Substitutions in an antibody Fv directed at a Halanaerobiales heme-binding protein

The target is a heme-binding protein from Halanaerobiales, with the sequence: MKITLDIAEKIAQKCVDKAEEINVPMIISIMGDDGRLIVFKKMNNALPVSIKISQAKAYTAYALKMRSDELGKLSQPGEMLYGIDTVCDDIVLFGGGIPLKVKGELVGSIGVSGGSVEEDMTVAEAGEEFFNNRYTSN

The starting antibody Fv has the sequences: VH: EVQLVQSGAEVKKPGSSVKVSCKASGYTFRSYDISWVRQAPGQGLEWMGEILPSYGSAYYAQKFQGRVTITADESTSTAYMELSSLRSEDTAVYYCAREDYSDGAFDYWGQGTLVTVSS VL: NFMLTQPHSVSESPGKTVTISCTRSSGDIGESPVQWYQQRPGSAPTTVIYRNNKRASGVPDRFSGSIDSSSNSASLTISGLKTEDEADYYCQSYDTDSSSVVFGGGTKLTVL

Predicted starting complex, target first:
């Protein structure tokens, strides 16, 4: 399966809708199976730093095939991936990045930035839920 | 409560066009896909296309590409389906249906609009 | 890309169990969720099963859904048949390659 522009726009809009529900302006990035940006949405008044961070969160989820908060746990001092962000560019070690998978295969990723890490994950999870409910059996 | 209320029945001549409306209420119109599905007398359900109102571009079943136009007006919370170059085979009940993003199913349907194409 | 094939009709006696099949012509039935709809004469369809095996709100637990990868099919099973179950039933899935909605041809259930 390939995430088309149409699918990516719907995922991004579900993220925007959740961000509006919780009243936190967000920046949402959707990437394909090649780690390249398909859709970028900047809500009005979103934090300027989130322009780069949302993309880096999506890239992290693509490149590591895992949530960026899970990568963060593995990358603390003393953990097996400590220092990964010093070796690999555009790696983020905190939540807001979610891989999109169909039957274990990566097909894209979501990156959300603009609030607390918990708020960013909540918004990203809304996009993931839409994708999973329509396009996966699990 | 979620409701989808469609425009009334229409009788059309071959070669003309019909535009069916679907007025949505009770939910955030811009955030849910609306599909158009038709059913010829005694026949099954046939998907025609869909639109996400916030996105604004429709996607069409290949069979209807070039003859159907699906639009949405956020200011009135109304979706439209227009079918051109009508033929007698287009006689059917036309439904609009909302997709629930949490269930992945068409959870609310309009009452249906009968379009009769006769000479 | 693919078709969903259902039997044209099925019939069974009240109190018995019926299974309506929905066979996918190409690709894997497990690639996308399968929904089931009930349509009574003169009415719009209503959801009975979504995401393969989940019952919609208000649907009795005698309705169940499943998928089977070996036959590449989904099934709607109705136990303890009642006369009010007499309706047309449609399966539906998504073609992720063409971003299209696919309906099965429909099955008329007669309760004798």
């Amino acid at each position: 399966m390939k995430i088309t522009l149409d699918i990516a726009e719907k995922i991004a809009q579900k993220c925007v809708d959740k961000a509006e529900e919780i009243n936190v302006p967000m920046i949402i990035s959707i990437m394909g199976d090649d780690g390249r940006l398909i859709v970028f949405k900047k809500m009005n008044n979103a934090l300027p730093v989130s322009i780069k961070i949302s993309q880096a969160k999506a890239y992290t989820a693509y490149a590591l095939k895992m949530r960026s908060d899970e990568l963060g746990k593995l990358s603390q001092p003393g953990e097996m991936l400590y220092g990964i962000d010093t070796v690999c560019d555009d790696i983020v070690l905190f939540g807001g990045g979610i891989p999109l998978k169909v039957k274990g295969e990566l097909v894209g990723s979501i990156g959300v930035s603009g609030g607390s890490v918990e708020e960013d994950m909540t918004v990203a999870e809304a996009g993931e839920e839409f994708f999973n409910n329509r396009y996966t059996s699990n | 409560e979620v409701q989808l209320v469609q425009s009334g029945a229409e009788v059309k001549k071959p070669g003309s066009s019909v535009k069916v409306s679907c007025k949505a209420s009770g939910y955030t119109f811009r955030s849910y896909d609306i599909s158009w599905v038709r059913q010829a007398p005694g026949q099954g359900l046939e998907w025609m296309g869909e639109i996400l109102p916030s996105y604004g571009s429709a996607y069409y079943a290949q069979k209807f590409q070039g003859r159907v136009t699906i639009t949405a007006d956020e200011s009135t919370s109304t979706a439209y389906m227009e079918l051109s170059s009508l033929r007698s085979e287009d006689t059917a009940v036309y439904y609009c249906a909302r997709e629930d993003y949490s269930d992945g199913a068409f959870d609310y349907w309009g009452q249906g609009t009968l379009v009769t194409v006769s000479s | 890309n693919f078709m969903l094939t259902q039997p044209h009709s099925v019939s069974e006696s009240p109190g018995k169990t019926v299974t309506i099949s929905c066979t996918r012509s190409s690709g894997d039935i497990g690639e996308s969720p399968v929904q089931w709809y009930q349509q009574r004469p003169g009415s719009a369809p209503t959801t009975v099963i979504y995401r393969n095996n989940k019952r919609a709100s208000g649907v009795p637990d005698r309705f169940s859904g499943s998928i089977d990868s070996s036959s590449n099919s989904a099934s709607l099973t109705i136990s303890g048949l009642k006369t009010e179950d007499e309706a047309d039933y449609y399966c539906q899935s998504y073609d992720t390659d063409s971003s299209s909605v696919v309906f099965g041809g429909g099955t008329k259930l007669t309760v004798l």

The site is largely helical, drawing on target residues from Asp6 to Glu20 and from Ala126 to Arg134. It also takes in the loop residues Met1 to Thr4, Lys103, Tyr135 and Thr136, and the strand residues Val102 and Val107.

Binder residues are marked HC for the heavy chain or LC for the light chain, and unmarked residues belong to the target. Numbering is sequential along each chain and follows no antibody scheme. Each round is compared with the parent, the best design up to that point. All structures and binding outcomes described here are computed rather than measured.

1. HC Gly104Leu, in CDR-H3, appears detrimental to predicted binding. Neither the starting design nor this variant can be placed reliably on the target, so contacts offer no explanation. Leucine adds bulk and restricts the backbone, which the loop may tolerate poorly. The starting design remains the parent.

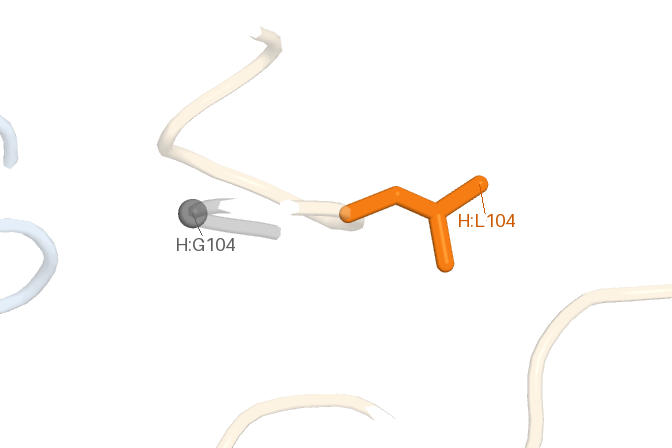
HC Gly104Leu is shown with the old binder laid onto the new pose, the old side chain gray and the new one orange; target residues, blue in close-ups, are too distant to be drawn here. In every panel, a dashed line is a polar contact in that particular model; only those that persist from model to model count as bonds in the text.

2. HC Glu50Arg in CDR-H2 is combined with LC Glu31Phe in CDR-L1 and LC Ser99Asn in CDR-L3. If these substitutions are made, the parent is expected to remain the better binder. The set removes two negative charges and adds a positive one, which may be unsuitable near the site's lysines and arginine. With the binding mode still uncertain, however, no single substitution can be blamed.

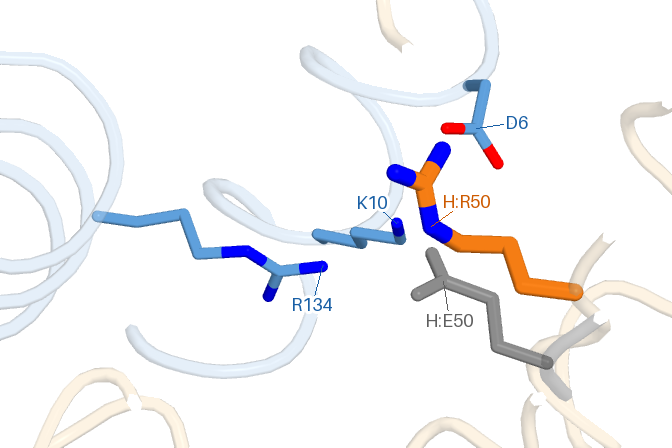
HC Glu50Arg is shown with target Asp6, Lys10 and Arg134.

3. For LC Arg51Thr, in CDR-L2, the predicted effect on binding is unfavorable. A long, positively charged hydrogen-bond donor gives way to a short, neutral side chain. Lost reach is a possible cause, but neither model is dependable enough to show it, and the arginine stays.

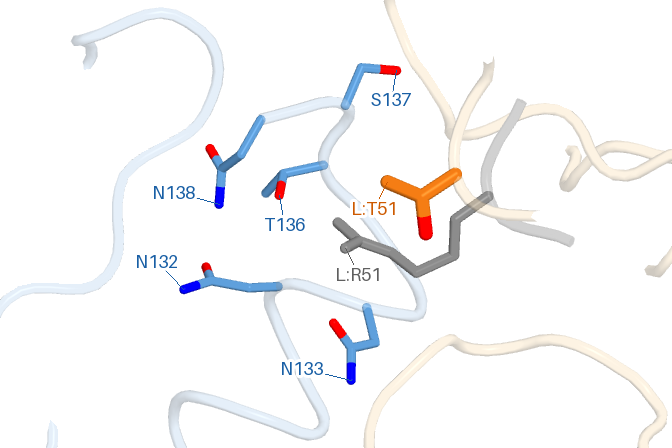
LC Arg51Thr is shown with target Asn132, Asn133, Thr136, Ser137 and Asn138.

4. LC Tyr94Ser, in CDR-L3, appears to weaken modelled binding. Serine keeps a hydroxyl group but gives up the broad surface of the aromatic ring. The placement of the Fv is again unresolved, so the loss cannot be traced to a particular contact. The parent is unchanged.

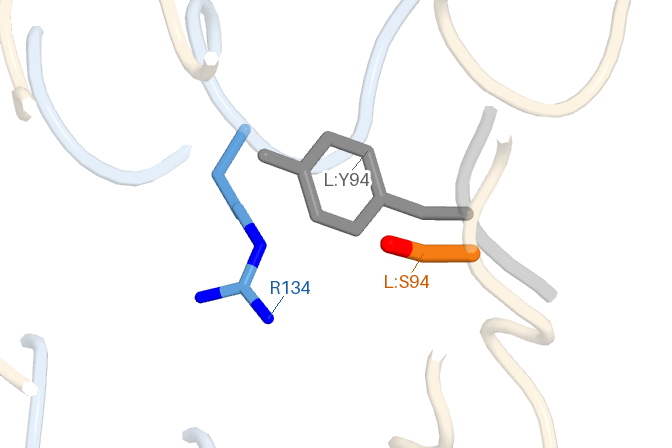
LC Tyr94Ser is shown with target Arg134.

5. HC Leu52Ile and HC Ser54Tyr in CDR-H2 are made together with LC Thr96Ser in CDR-L3. The parent is predicted to bind better than this variant and is retained. The substitutions respectively move a branch point, add a ring and remove a methyl group, but without a trustworthy complex their effects remain unexplained.

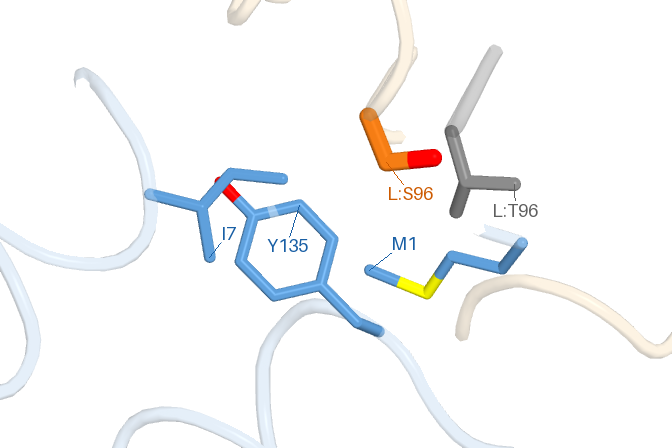
LC Thr96Ser is shown with target Met1, Ile7 and Tyr135.

6. For LC Pro33Thr, in CDR-L1, the predicted effect on binding is strongly favorable. Whereas the parent has no well-defined position on the target, the variant does. The threonine hydrogen-bonds to the backbone of Asn133 and Arg134 and lies against Arg134, Tyr135 and Thr136, while its own main chain forms a hydrogen bond with that of Arg134. Proline has no amide hydrogen and constrains the backbone, so its removal plausibly lets CDR-L1 pair with the target where the helix ends. This variant becomes the parent.

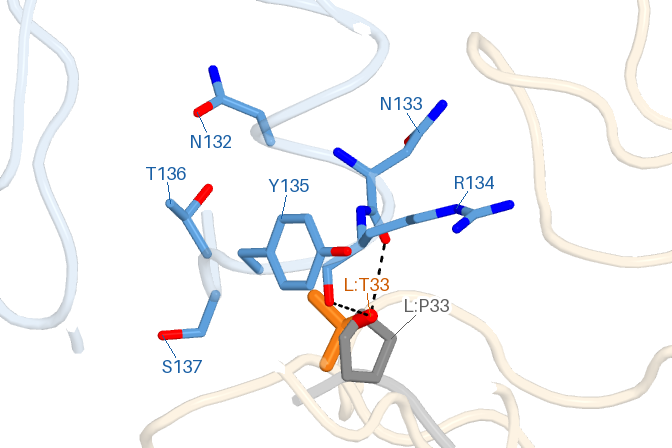
LC Pro33Thr is shown with the target segment from Asn132 to Ser137.

7. LC Thr96Phe, in CDR-L3, appears beneficial to predicted binding. Threonine reaches only Met1 and Tyr135. Phenylalanine keeps these partners and extends to Lys2, Ile3, Ile7, Val102, Val107 and Phe131. Together they form a mostly hydrophobic patch, and burying it under a large ring is the likely source of the gain. Nearby, LC Asp28 meets Lys103 and LC Glu31 meets Met1 and Val102, although LC Thr33 loses Thr136 and LC Arg51 loses Asn132. The substitution is carried forward.

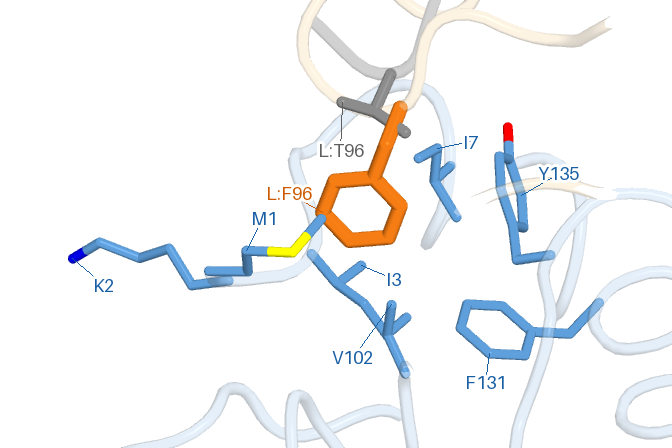
LC Thr96Phe is shown with target Met1, Lys2, Ile3, Ile7, Val102, Phe131 and Tyr135.

8. HC Tyr55Ser in CDR-H2 is combined with HC Asp103Ile in CDR-H3 and LC Ser100Gly in CDR-L3. With these in place, the variant is expected to outperform the parent as a binder. HC Ser55 still touches Gln13 but gives up the tyrosine's packing and hydrogen bond with Glu9. HC Ile103 only grazes Asn133, where the aspartate had no stable contact, and LC position 100 has no lasting target partner before or after. New hydrogen bonds join HC Ser54 to Gln13, HC Tyr59 to Glu9 and the HC Ser102 backbone to Asn133. Against this, salt bridges from HC Arg30 to Asp17 and from HC Asp33 to Lys10 disappear, as does a backbone hydrogen bond from HC Ser31 to Lys14. The heavy chain seems to settle differently on the helices, though no one substitution can take the credit. All three pass into the new parent.

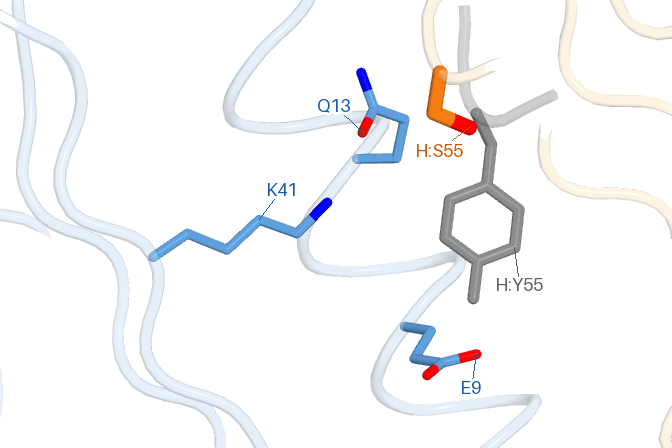
HC Tyr55Ser is shown with target Glu9, Gln13 and Lys41.

9. For HC Tyr59Gly in CDR-H2, together with LC Thr33Asn and LC Phe96Leu, the predicted effect on binding is strongly unfavorable. Glycine abolishes the tyrosine's contacts with Asp6 and Lys10 and its hydrogen bond to Glu9. Leucine remains on the hydrophobic patch but falls short of Ile3, Val102, Val107 and Phe131. Asparagine preserves the main-chain bond with Arg134, and also bonds to Thr136 and the backbone of Asn132 and Asn133. The salt bridges lost in round 8 return, while HC Leu52, HC Ser54 and LC Ser99 each lose a contact. Removal of the two aromatic rings is a reasonable explanation, but neither change is tested alone. The set is discarded.

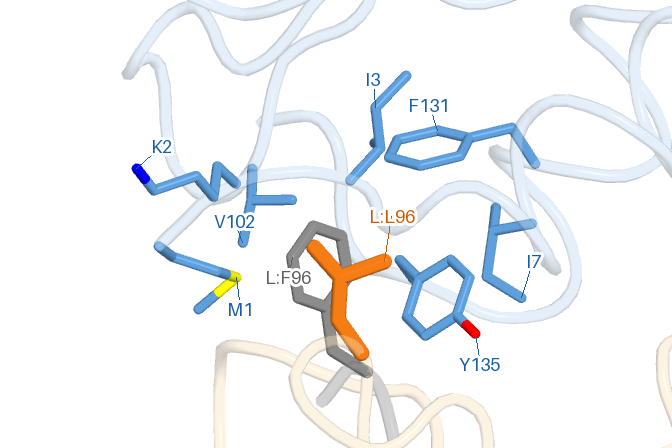
LC Phe96Leu is shown with target Met1, Lys2, Ile3, Ile7, Val102, Phe131 and Tyr135.

10. HC Tyr101Leu, in CDR-H3, appears inconsequential for predicted binding. The tyrosine rests against Lys14, Glu129 and Phe130, whereas leucine keeps only the position's backbone hydrogen bond to Asn133. HC Asp33 gains a salt bridge with Arg134, while the backbone bond of HC Ser102 and the packing of LC Arg51, both with Asn133, are lost. Either the ring contributes little or these shifts cancel out. The parent is kept.

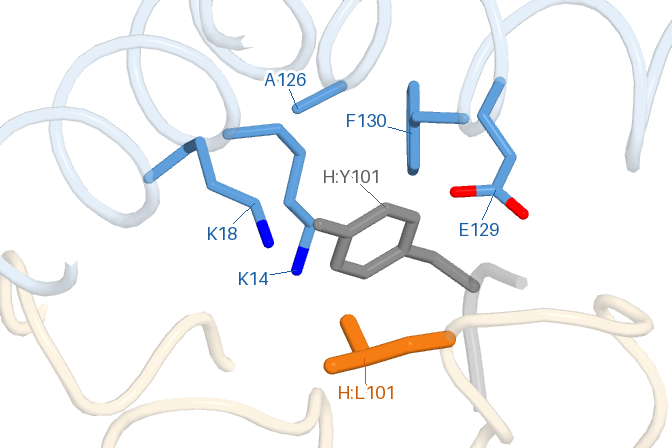
HC Tyr101Leu is shown with target Lys14, Lys18, Ala126, Glu129 and Phe130.

11. If LC Tyr94Gln is introduced in CDR-L3, the parent is predicted to be by far the better binder. Both side chains touch Arg134 and Tyr135, so the identity of their partners does not explain the difference. The visible change is in CDR-L1, where LC Gly30 and LC Glu31 lose their backbone hydrogen bonds to Thr136. The rigid ring may support this neighboring loop, or the target segment it binds, in a way that a flexible amide cannot. That reading also fits the result with serine in round 4. The tyrosine is retained.

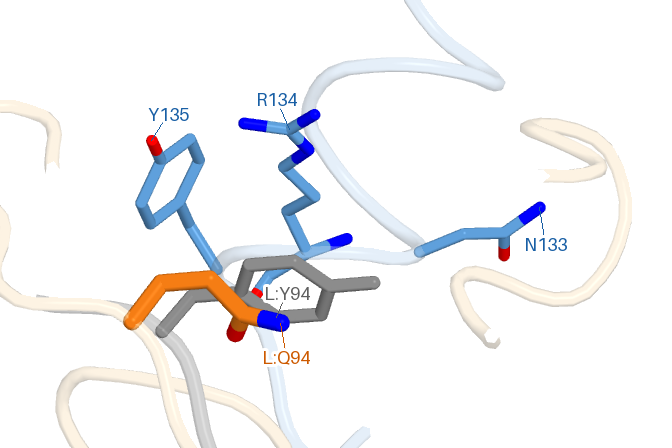
LC Tyr94Gln is shown with target Asn133, Arg134 and Tyr135.

12. For HC Tyr101Met, the computed effect on binding is about neutral. Methionine keeps the contact with Lys14 and the backbone bond to Asn133 but loses Glu129 and Phe130, and HC Ser102 again releases Asn133. Taken with round 10, this suggests that the aromatic ring is dispensable at this CDR-H3 position. The parent stands.

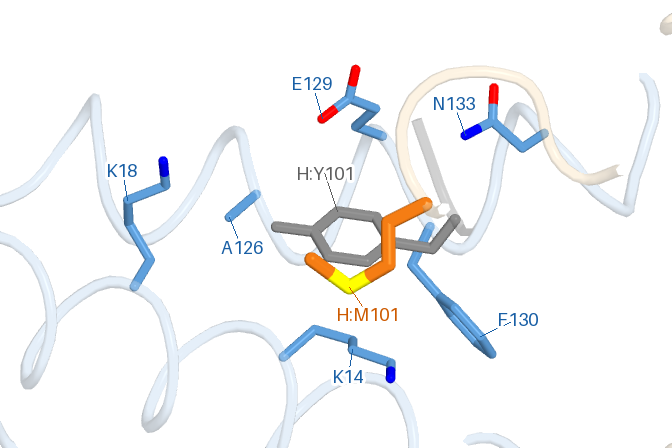
HC Tyr101Met is shown with target Lys14, Lys18, Ala126, Glu129, Phe130 and Asn133.

13. HC Ile103Val in CDR-H3, LC Ser32Trp in CDR-L1 and LC Ser99Glu in CDR-L3 together appear highly detrimental to predicted binding. LC Ser99 touches Ile7 and hydrogen-bonds to Lys10 through both backbone and side chain. Glutamate makes no persistent contact, although its charge might seem suited to lysine. Tryptophan replaces a serine that only brushes the target, lying against Met1 and Tyr135 with a backbone bond to Thr136, and valine loses a marginal contact with Asn133. The hydrogen bonds gained in round 8 all vanish, while HC Asp33 forms salt bridges with Lys10 and Arg134. The larger light-chain residues may shift the Fv, but their roles cannot be separated. None of the substitutions is kept.

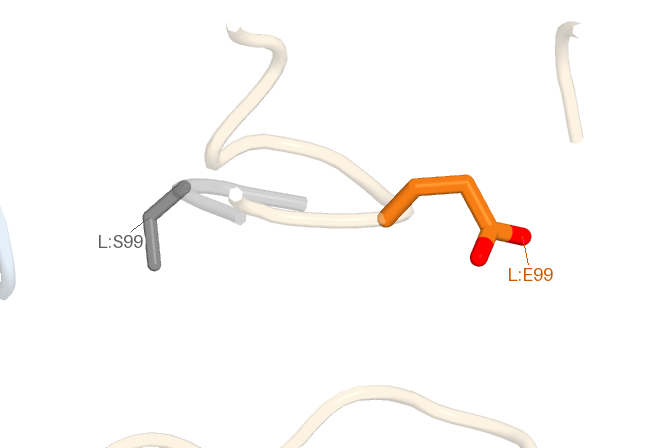
LC Ser99Glu is shown with the old binder laid onto the new pose and no target residue near enough to be drawn.

14. With LC Glu31Arg in CDR-L1, the variant is expected roughly to match the parent as a binder. Either residue lies against Met1 and Val102 and shares a main-chain hydrogen bond with Thr136. Tolerance of a charge reversal implies that the backbone and the aliphatic part of the side chain matter more here than the charged tip. The glutamate stays.

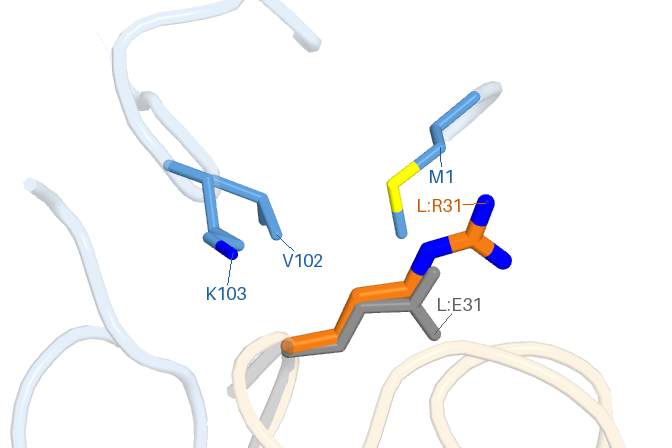
LC Glu31Arg is shown with target Met1, Val102 and Lys103.

15. For HC Tyr101Val and HC Ile103Asp in CDR-H3, combined with LC Thr33Asp in CDR-L1, the predicted effect on binding is unfavorable. Valine retains only the backbone bond to Asn133, as leucine did, and HC position 103 still just skims that residue. LC Asp33 keeps its packing and main-chain bond with Arg134 and gains a hydrogen bond to Thr136, but lacks the threonine's other bonds to the target backbone. Both it and LC Arg51 lose their packing against Asn133. A carboxylate cannot donate hydrogen bonds to backbone carbonyls, which may account for the decline, although the heavy-chain substitutions could contribute. The parent is unchanged.

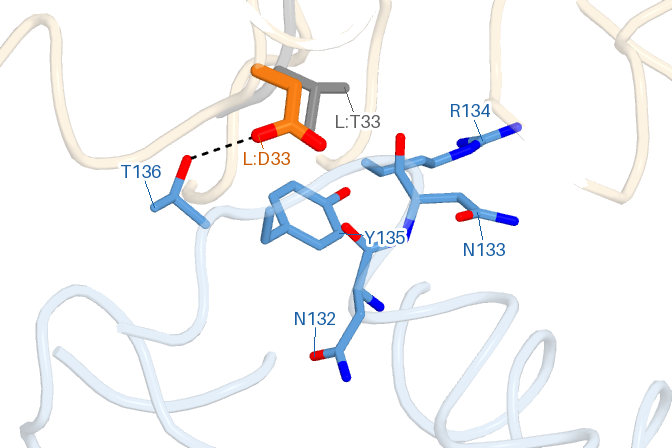
LC Thr33Asp is shown with the target segment from Asn132 to Thr136.

16. LC Thr33Gln appears to make little difference to predicted binding. Glutamine preserves the main-chain bond with Arg134, and its side chain bonds to the backbone of Asn132 and Tyr135 in place of Asn133 and Arg134. Its packing also extends to Tyr135. The position therefore seems to accept neutral hydrogen-bond donors of different lengths. Threonine remains in the parent.

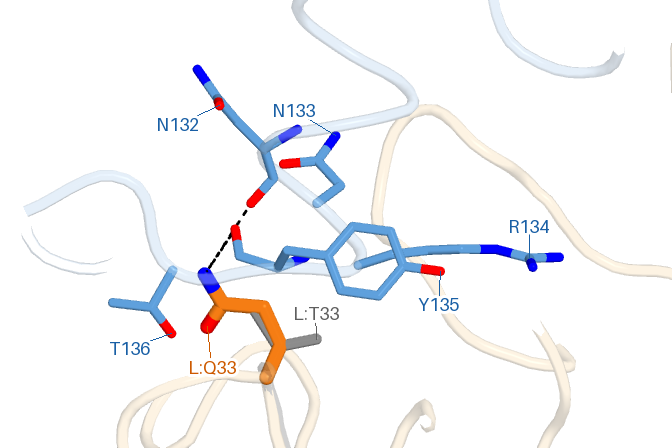
LC Thr33Gln is shown with the target segment from Asn132 to Thr136.

17. If HC Ser55Phe is made in CDR-H2, the parent is predicted to remain the better binder. The ring adds Glu9 to the existing contact with Gln13, and the salt bridges from HC Arg30 to Asp17 and from HC Asp33 to Lys10 reappear. However, HC Ser54 now touches Gln13 without hydrogen-bonding to it, and LC Ser99 loses both Ile7 and its backbone bond to Lys10. The arrangement partly resembles that seen with tyrosine here, suggesting that a bulky ring holds the Fv in a less favorable position. The substitution is not adopted.

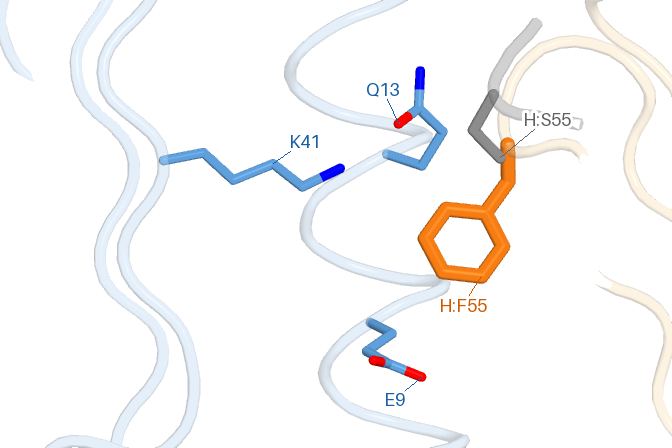
HC Ser55Phe is shown with target Glu9, Gln13 and Lys41.

The best design overall is the variant from round 8, which carries HC Tyr55Ser, HC Asp103Ile, LC Pro33Thr, LC Thr96Phe and LC Ser100Gly. It is predicted to bind far better than the starting design, and its interface is modelled with confidence.

Its sequences are: VH: EVQLVQSGAEVKKPGSSVKVSCKASGYTFRSYDISWVRQAPGQGLEWMGEILPSSGSAYYAQKFQGRVTITADESTSTAYMELSSLRSEDTAVYYCAREDYSIGAFDYWGQGTLVTVSS VL: NFMLTQPHSVSESPGKTVTISCTRSSGDIGESTVQWYQQRPGSAPTTVIYRNNKRASGVPDRFSGSIDSSSNSASLTISGLKTEDEADYYCQSYDFDSSGVVFGGGTKLTVL

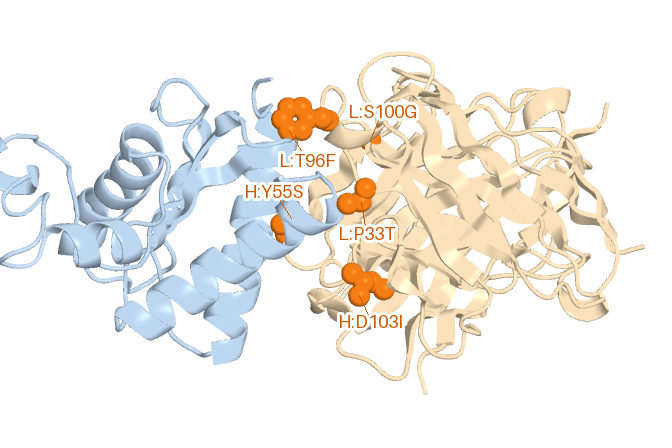
The whole final complex is shown with the target pale blue, the binder pale orange and the side chains that differ from the start as orange spheres.

The predictions most clearly favor a light chain that holds the target segment from Asn133 to Thr136 and covers the adjacent hydrophobic patch. At LC position 33 they favor a free backbone amide and a neutral hydrogen-bond donor, such as threonine or glutamine. LC position 96 is best served by a large hydrophobic ring, with phenylalanine reaching Ile3, Val102, Val107 and Phe131. At LC position 94, tyrosine is preferred against Arg134 and Tyr135.

Along the helix from Asp6 to Glu20, the models favor a small residue at HC position 55. They also favor HC Tyr59 beside Asp6, Glu9 and Lys10, and serines at HC position 54 and LC position 99 for hydrogen bonds to Gln13 and Lys10 respectively, although this evidence comes from combined substitutions. Acidic residues complement the target's basic ones in the final model: HC Glu50 pairs with Lys10 and Arg134, HC Glu99 with Arg134, HC Asp33 with Lys14 and LC Asp28 with Lys103. None of these is tested alone. HC position 101 tolerates leucine or methionine, and LC position 31 accepts either charge.

The predictions argue against proline, and possibly aspartate, at LC position 33, against giving up the ring at LC position 94 or 96, and against aromatic bulk at HC position 55. They also caution against judging a design by added salt bridges, since several variants gain them and are still expected to bind less well.